# A nanobody against a PaaX-like repressor domain

The target is a protein from Candidatus Doudnabacteria, annotated as containing the central Cas2-like domain of a PaaX-like transcriptional repressor.

Target sequence: MPKAAKWDGRWWAVLADIPVKDRVWADQFRVKVKTLGFYPLQRTVWFYPFDPRDEIDFVAEFYHVYRFVTVIRVDKLNENDRQTLQKYFRDQKII

The binder is a 125-residue nanobody, with antigen-binding loops CDR1, CDR2 and CDR3.

Starting sequence: QVQLVETGGGLVQTGGSLRLSCKASGRTSSIFAMGWFRQAPGKERDFVAKIIWRSGRTTYADSVKGRFTISRDNASNMVYLLMNNLKPEDTAVYYCAAGVILRIGGYPPELYDYWGQGTQVTVSS

In silico complex, binder last:
């Protein structure tokens, strides 16, 4: 776990492709992910600058969608996405 | 509402061991993480250890790694802190804490929602 909120320049992405039959759970999961401060880069992909695995595991289990959710570490993004994410999280005072 | 009660503190000689216990009651199903903090006189509360309730994943402060072990018993809603090879600098009031509000970026005292009353640990030379 990184110490003292020093950002290492890398990103974490949450990928969730939840079946339509679980829509109620999926909507609740997405609301919680947004509340945790993630940026929705795409419809099923959310980004954060720090390790969210414990928190996402909890939320995904709580809303019964754990088996549809994957968390990955991202080394590099295209320039437009990188600028968008950096601006967003600097504006939120997270980085 | 979560209530936390610590027990197991006391006086011990340098090199000794103690086991602290924390009993959680109330709405325990909402607990995300349990932790131990300590506060020496005139200092702020310092993180000691945490355990993620569902996964059992543990994290320790550098100053206690290898000496302290946090563990849980889900059936009894108990969290334990086994403290071995105690040193005078471990002297403090130890607090059990429970976090139910999620935040990413670690677990400083501000993220824990419920606190016990504390139990004194004194390590003599």
């Amino acid at each position: 776990m990184p110490k003292a909120a020093k950002w290492d320049g890398r990103w974490w992405a949450v990928l969730a492709d939840i079946p339509v039959k679980d829509r109620v759970w999926a909507d609740q999961f997405r609301v919680k992910v947004k509340t945790l401060g993630f940026y929705p880069l795409q419809r099923t992909v959310w980004f954060y600058p720090f390790d969210p695995r414990d928190e996402i595991d909890f939320v995904a289990e709580f809303y019964h969608v754990y088996r549809f959710v994957t968390v990955i570490r991202v080394d590099k993004l295209n320039e437009n996405d990188r600028q968008t994410l950096q601006k967003y999280f600097r504006d939120q005072k997270i980085i | 509402q979560v209530q936390l009660v610590e027990t197991g503190g006391g006086l011990v000689q340098t090199g000794g061991s103690l086991r602290l216990s924390c009993k959680a009651s109330g709405r325990t199903s909402s607990i995300f993480a349990m932790g131990w903090f300590r506060q020496a006189p005139g200092k702020e509360r310092d993180f000691v250890a945490k355990i993620i309730w569902r996964s059992g994943r543990t994290t320790y402060a550098d100053s206690v790694k290898g000496r302290f072990t946090i563990s849980r018993d889900n059936a009894s809603n108990m969290v334990y802190l086994l403290m071995n090879n105690l040193k005078p600098e471990d002297t403090a009031v130890y607090y059990c804490a429970a976090g139910v509000i999620l935040r990413i970026g670690g677990y400083p005292p501000e993220l824990y929602d419920y606190w016990g009353q504390g139990t004194q640990v004194t390590v003599s030379s």

The target site includes a helical stretch carrying acidic D54, E55, D57 and E61 beside hydrophobic F58 and V59. It also takes in helical K32 and L36, loop residues F38 and P52, strand residue Y48, and the N-terminus.

All structures here are models, so every effect on binding is a prediction rather than a measurement. Each variant is compared with its parent, the best design so far. Numbering runs sequentially along each chain, without an antibody scheme, and mutations always refer to the binder.

## The three binding loops

The first parent is the starting design, which cannot be placed reliably on the target, so none of its residues has dependable contacts. I104P puts proline into CDR3, and the variant is predicted to bind worse. Its placement is also uncertain. Proline restricts the backbone and offers little reach, either of which could matter.

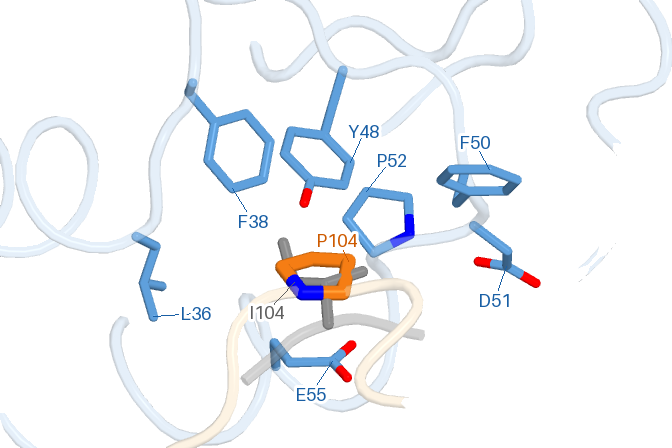
I104P near target L36, F38, Y48 and E55, with the old side chain gray, the new one orange and target residues blue. Dashes in these pictures mark polar contacts in a single prediction; only those that persist from model to model count as bonds in the text.

F32P replaces an aromatic ring in CDR1 that has no established partner. The calculation disfavors it. No trustworthy binding mode emerges, leaving the lost ring and the constrained backbone as possible causes.

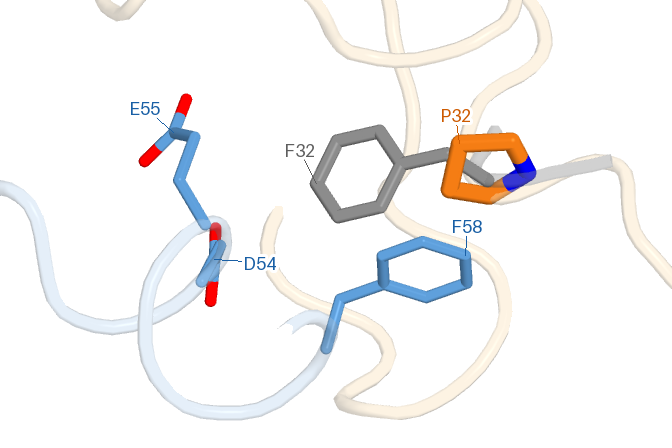
F32P with target D54, E55 and F58.

R103I exchanges a CDR3 arginine, likewise unplaced, for a hydrophobic side chain. Predicted binding is about the same, and the docking remains unresolved. Nothing here suggests that this charge is needed.

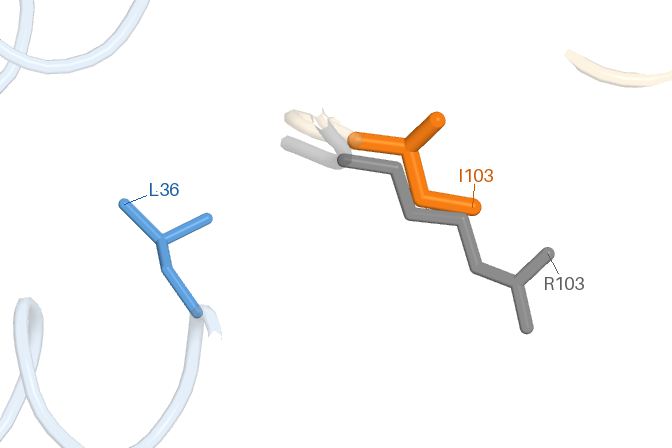
R103I with target L36.

R57I makes the same exchange in CDR2, again with no known contacts to lose. This variant is a poorer predicted binder. Isoleucine may suit an acidic site badly, but the model is too uncertain to say.

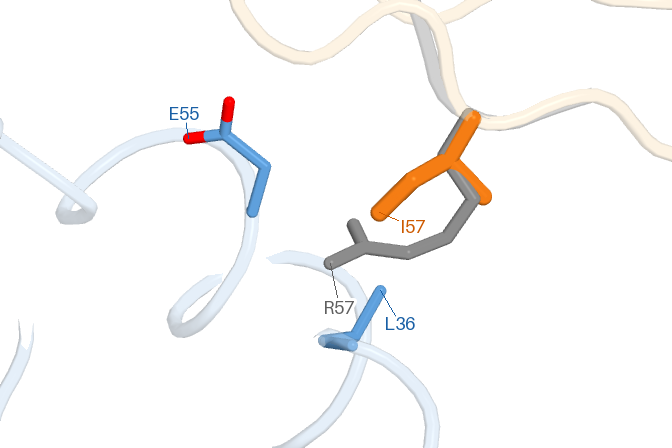
R57I with target L36 and E55, the old binder overlaid on the new pose.

F32K trades the unplaced CDR1 ring for a flexible positive side chain. It is predicted to diminish binding, and the binder still finds no definite position. Adding positive charge is apparently not enough, even against an acidic helix.

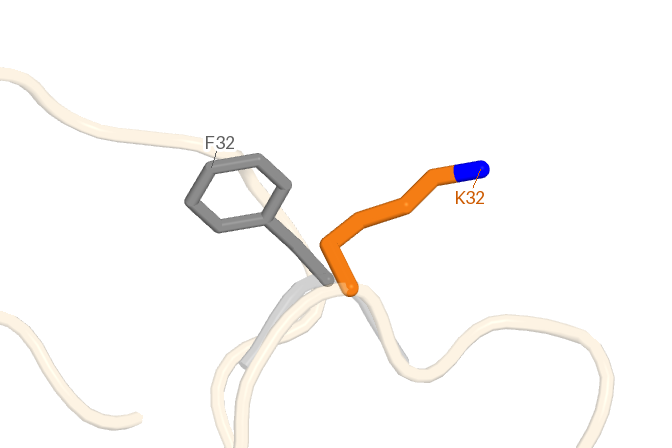
F32K, the old binder overlaid on the new pose, with no target residue close enough to draw.

F32W enlarges the same ring. The calculation shows no real preference, although tryptophan now has identifiable contacts with target E55 and F58. Alongside proline and lysine, this suggests that the position suits an aromatic group. The starting design remains the parent.

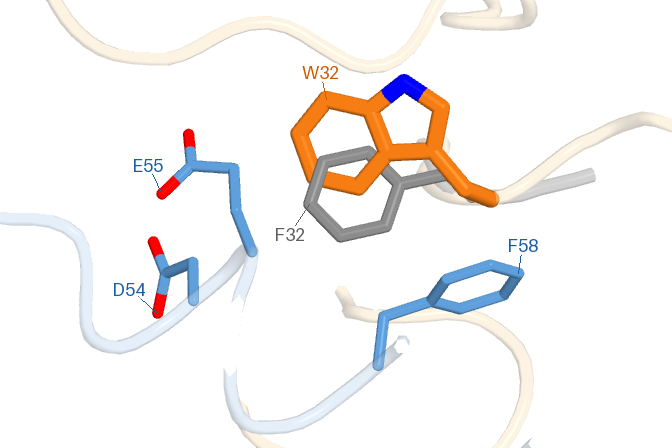
F32W with target D54, E55 and F58.

L102V/L111N changes two CDR3 leucines, neither with a defined contact. The result is expected to be a stronger binder and becomes the parent. V102 nestles against target L36, E55, F58 and V59, while N111 makes no lasting contact. Compact valine may fit this largely hydrophobic surface well, and asparagine may remove exposed nonpolar area, but their contributions cannot be separated.

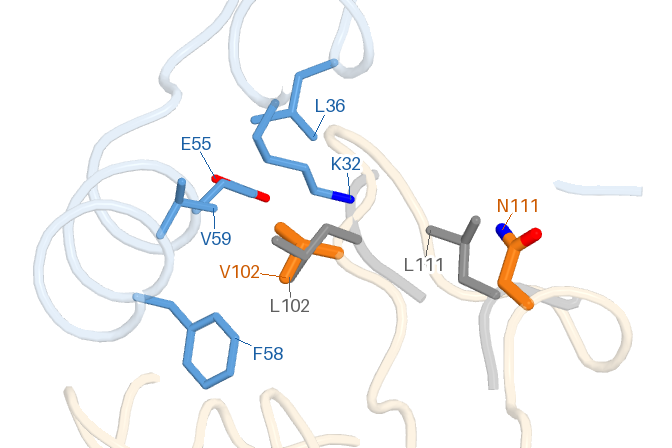
L102V/L111N with target K32, L36, E55, F58 and V59.

## CDR2 and CDR3 on the target surface

I52Q makes a CDR2 residue polar where the parent rests isoleucine against target D54. The variant is predicted to bind far worse, and the complex loses its well-defined arrangement. Although its neighbor is charged, isoleucine probably supplies a shape, or support for the loop, that flexible glutamine cannot.

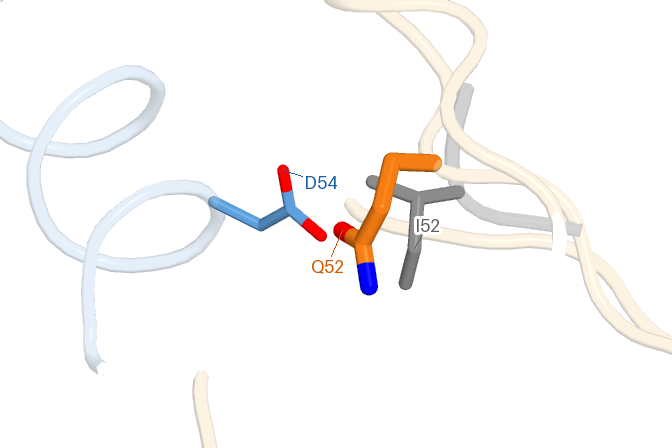
I52Q with target D54.

P108L alters a CDR3 proline that has no consistent contact with the target. Predicted binding hardly changes, and leucine finds no partner either. Elsewhere, binder R54 turns its contact with target E61 into a salt bridge, binder D62 meets target K3, and V102 leaves target L36. These shifts bring no evident net benefit.

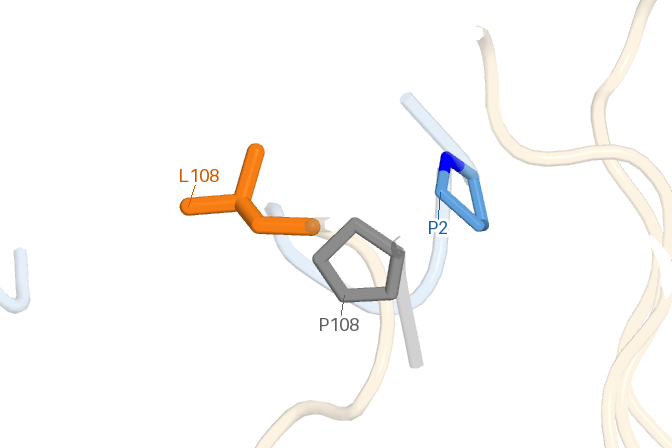
P108L with target P2.

P108S tries a small polar residue in place of the same unengaged proline. The calculation rates it about level with the parent. Serine also stays clear of the target, while binder R54 loses its salt bridge and packing with target D57, and V102 loses target L36. The loop seems not to depend on proline's rigidity here.

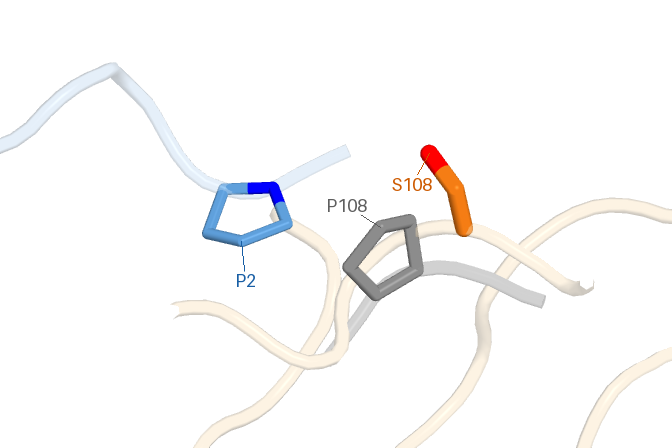
P108S with target P2.

I104M changes a CDR3 isoleucine that now lies against target L36, F38, Y48 and E55. This mutation is predicted to boost binding and is carried forward. Methionine keeps those neighbors and reaches target P52, while V102 gains a backbone hydrogen bond to target K32. A longer, unbranched side chain probably follows this hydrophobic patch more closely and lets the loop settle.

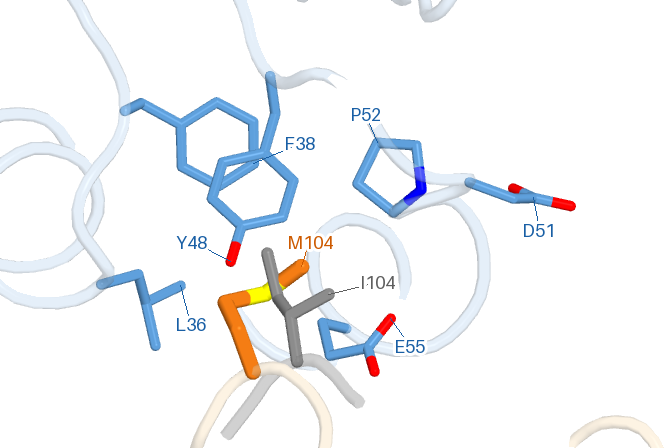
I104M with target L36, F38, Y48, P52 and E55.

## The acidic helix and its neighbors

R57S removes a CDR2 arginine that forms a salt bridge with target D54. Predicted binding is essentially unchanged, though serine only grazes that aspartate. Exposed salt bridges often contribute little because water competes for both charges. The earlier R57I result may therefore reflect the added isoleucine more than the missing charge, although the parents differ.

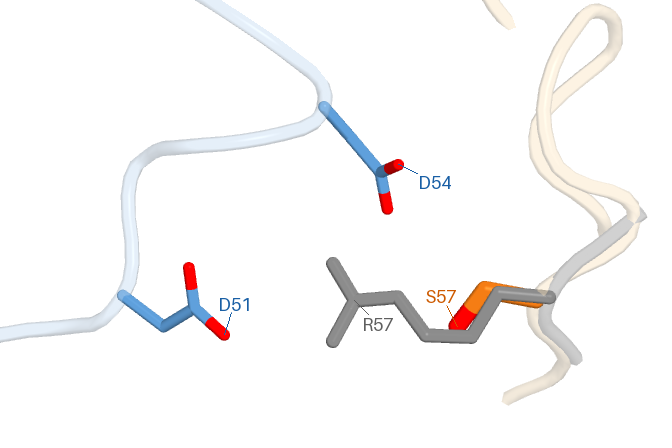
R57S with target D51 and D54.

S55G/P108G removes a CDR2 serine that hydrogen-bonds to target D54 and a proline that just brushes target M1. The calculation neither favors nor disfavors the pair. G55 has no steady partner, G108 still skims M1, and binder R54 loses its salt bridge to target D57. These polar contacts look dispensable, unless the two mutations offset each other.

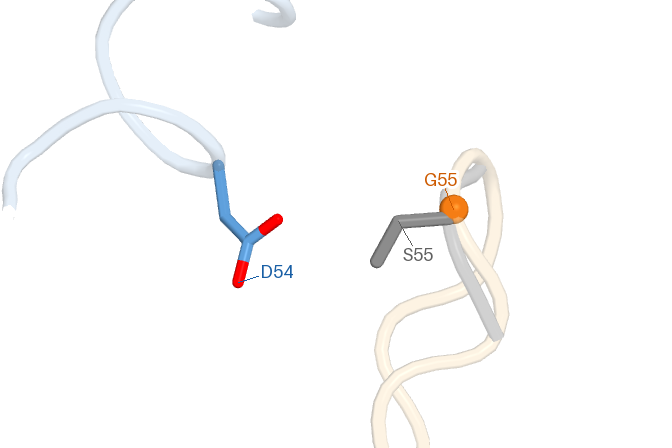
S55G, from the S55G/P108G variant, with target D54.

F32H/R54K changes two residues facing the helix. In the parent, binder F32 lies across target D54, E55 and F58, and binder R54 leans on target D57 and forms a salt bridge with it. The variant is expected to be a weaker binder. H32 retains only F58, K54 pairs with target E61, and binder F47 and Y107 both lose target P2. A smaller, more polar ring may cover the helix less well, but the lysine could share the blame.

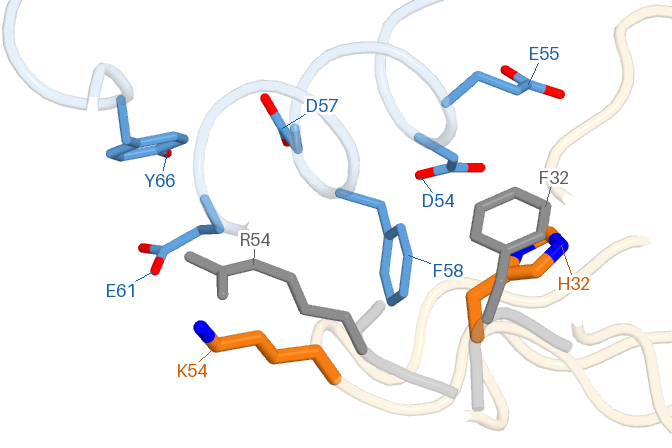
F32H/R54K with target D54, E55, D57, F58 and E61.

## CDR3 and the flanking CDR1

V102I/Y107L enlarges the valine that touches target E55, F58 and V59 and hydrogen-bonds through its backbone to target K32. It also replaces the tyrosine resting on target P2. The calculation disfavors this combination.

I102 gains target L36 but loses V59 and the hydrogen bond, and L107 has no stable contact. Binder F47 leaves target P2, and binder R54 loses its bridge to target D57, while binder R57 adds packing against target D54. Crowding at 102 and the loss of a ring against proline are both plausible causes.

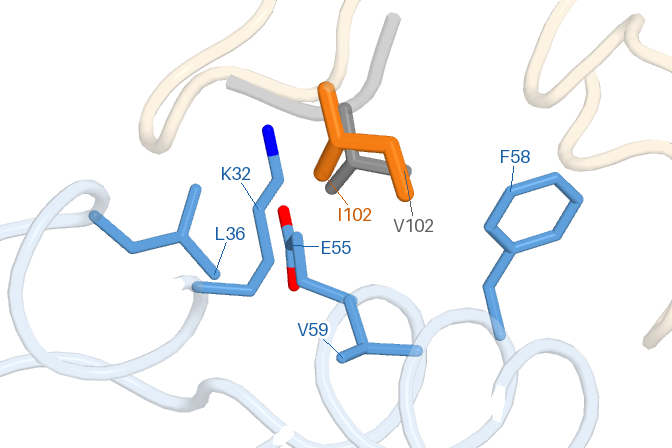
V102I, from the V102I/Y107L variant, with target K32, L36, E55, F58 and V59.

M104P replaces the methionine spanning target L36, F38, Y48, P52 and E55. This is a much poorer predicted binder. Proline makes only glancing contact with L36, and Y107 comes away from target P2. Together with I104P and I104M, this suggests that position 104 needs enough length to fill the patch, though proline may also distort the loop.

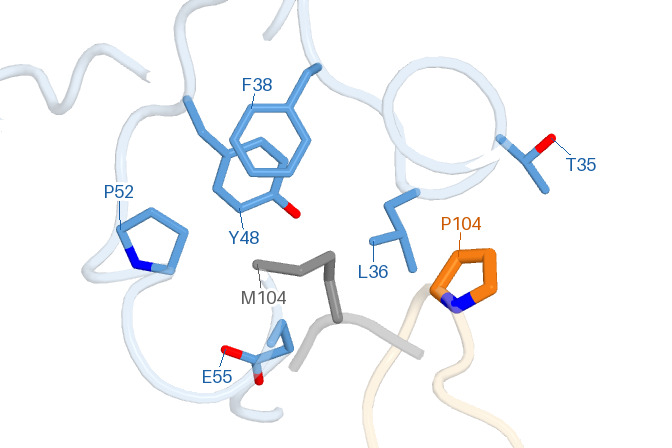
M104P with target L36, F38, Y48, P52 and E55.

I31V/V102L shortens a CDR1 isoleucine at the fringe of target F58. It also restores leucine in place of the valine that engages target K32, E55, F58 and V59. The pair is predicted to diminish binding.

V31 remains marginal. L102 touches target K32, L36 and E55, but gives up F58, V59 and the backbone hydrogen bond. Binder F47 and Y107 lose target P2, and binder R54 switches from target D57 to E61. Both variants that enlarge V102 thus lose V59 and the hydrogen bond, hinting at a size limit, though each carries a second mutation.

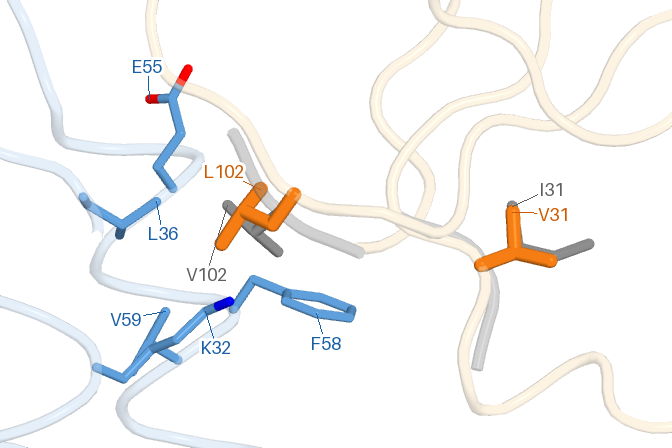
I31V/V102L with target K32, L36, E55, F58 and V59.

F32Y adds a hydroxyl to the ring lying on target D54, E55 and F58. The variant is predicted to bind worse. Tyrosine keeps the same neighbors and binder R54 gains a salt bridge to target E61, but V102 loses its backbone hydrogen bond to target K32. The hydroxyl may be awkward to accommodate, nudging CDR3 out of position.

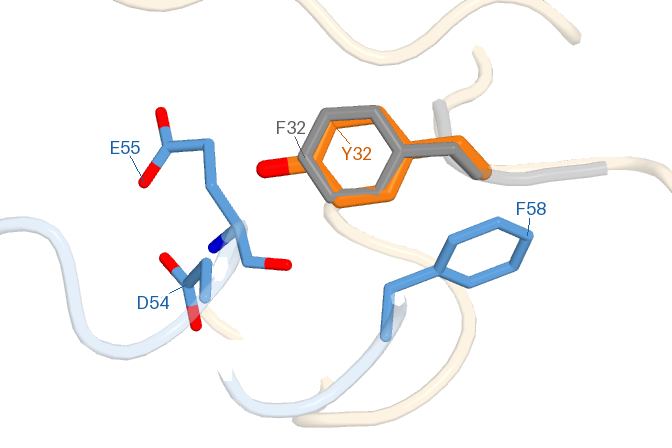
F32Y with target D54, E55 and F58.

P108R puts a positive charge in place of the proline that lightly touches target M1. The variant is a better predicted binder and becomes the parent. R108 has no persistent target contact, while binder R54 gains a salt bridge to target E61. That bridge also appears in neutral and disfavored variants, so the contacts do not explain the gain. Long-range attraction to the acidic site is one possibility, consistent with uncharged replacements making little difference.

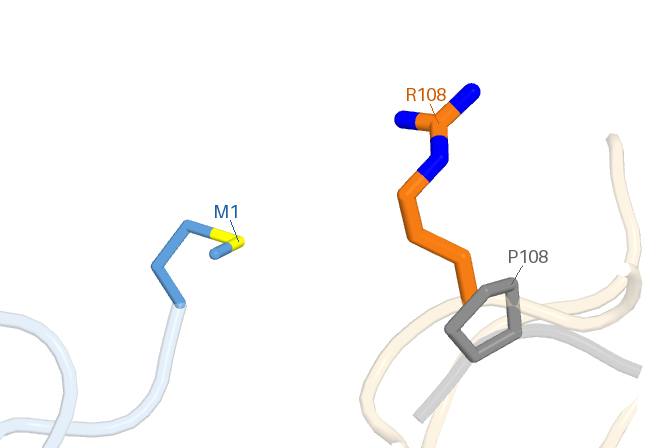
P108R with target M1.

## The whole interface

The best design overall carries L102V/I104M/P108R/L111N. It is predicted to bind far better than the starting design, with moderate confidence in the modeled interface.

Final sequence: QVQLVETGGGLVQTGGSLRLSCKASGRTSSIFAMGWFRQAPGKERDFVAKIIWRSGRTTYADSVKGRFTISRDNASNMVYLLMNNLKPEDTAVYYCAAGVIVRMGGYRPENYDYWGQGTQVTVSS

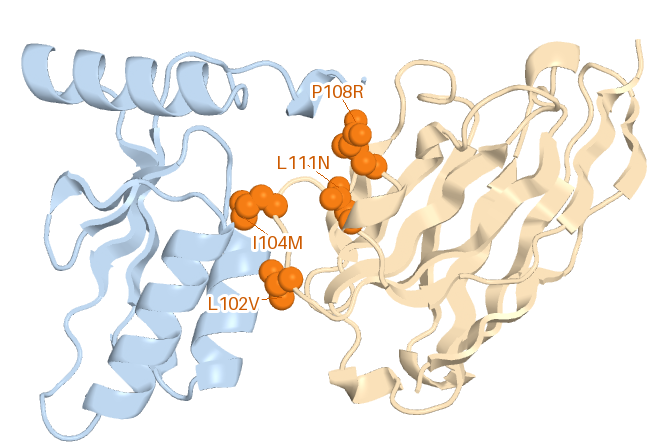
The final complex, with the target pale blue, the binder pale orange and side chains that differ from the start as orange spheres.

The predictions favor a hydrophobic center supplied by CDR3. Binder position 104 suits a long, flexible side chain such as methionine, covering target L36, F38, Y48 and P52. Position 102 appears to suit compact valine, beside target F58 and V59 with its backbone bonded to target K32, although that evidence comes only from paired mutations.

Along the helix, the calculation favors a nonpolar aromatic ring at binder position 32 and isoleucine at 52. Around the edge, binder R54 pairs with target E61, Y107 rests on target P2, and arginine is preferred at 108. The polar contacts of binder S55 and R57 with target D54 seem more negotiable.

The predictions argue against proline at binder position 104, glutamine at 52, and proline, lysine or tyrosine at 32. More tentatively, they discourage isoleucine at 57 and anything larger than valine at 102. Overall, they favor a close hydrophobic fit over any single salt bridge.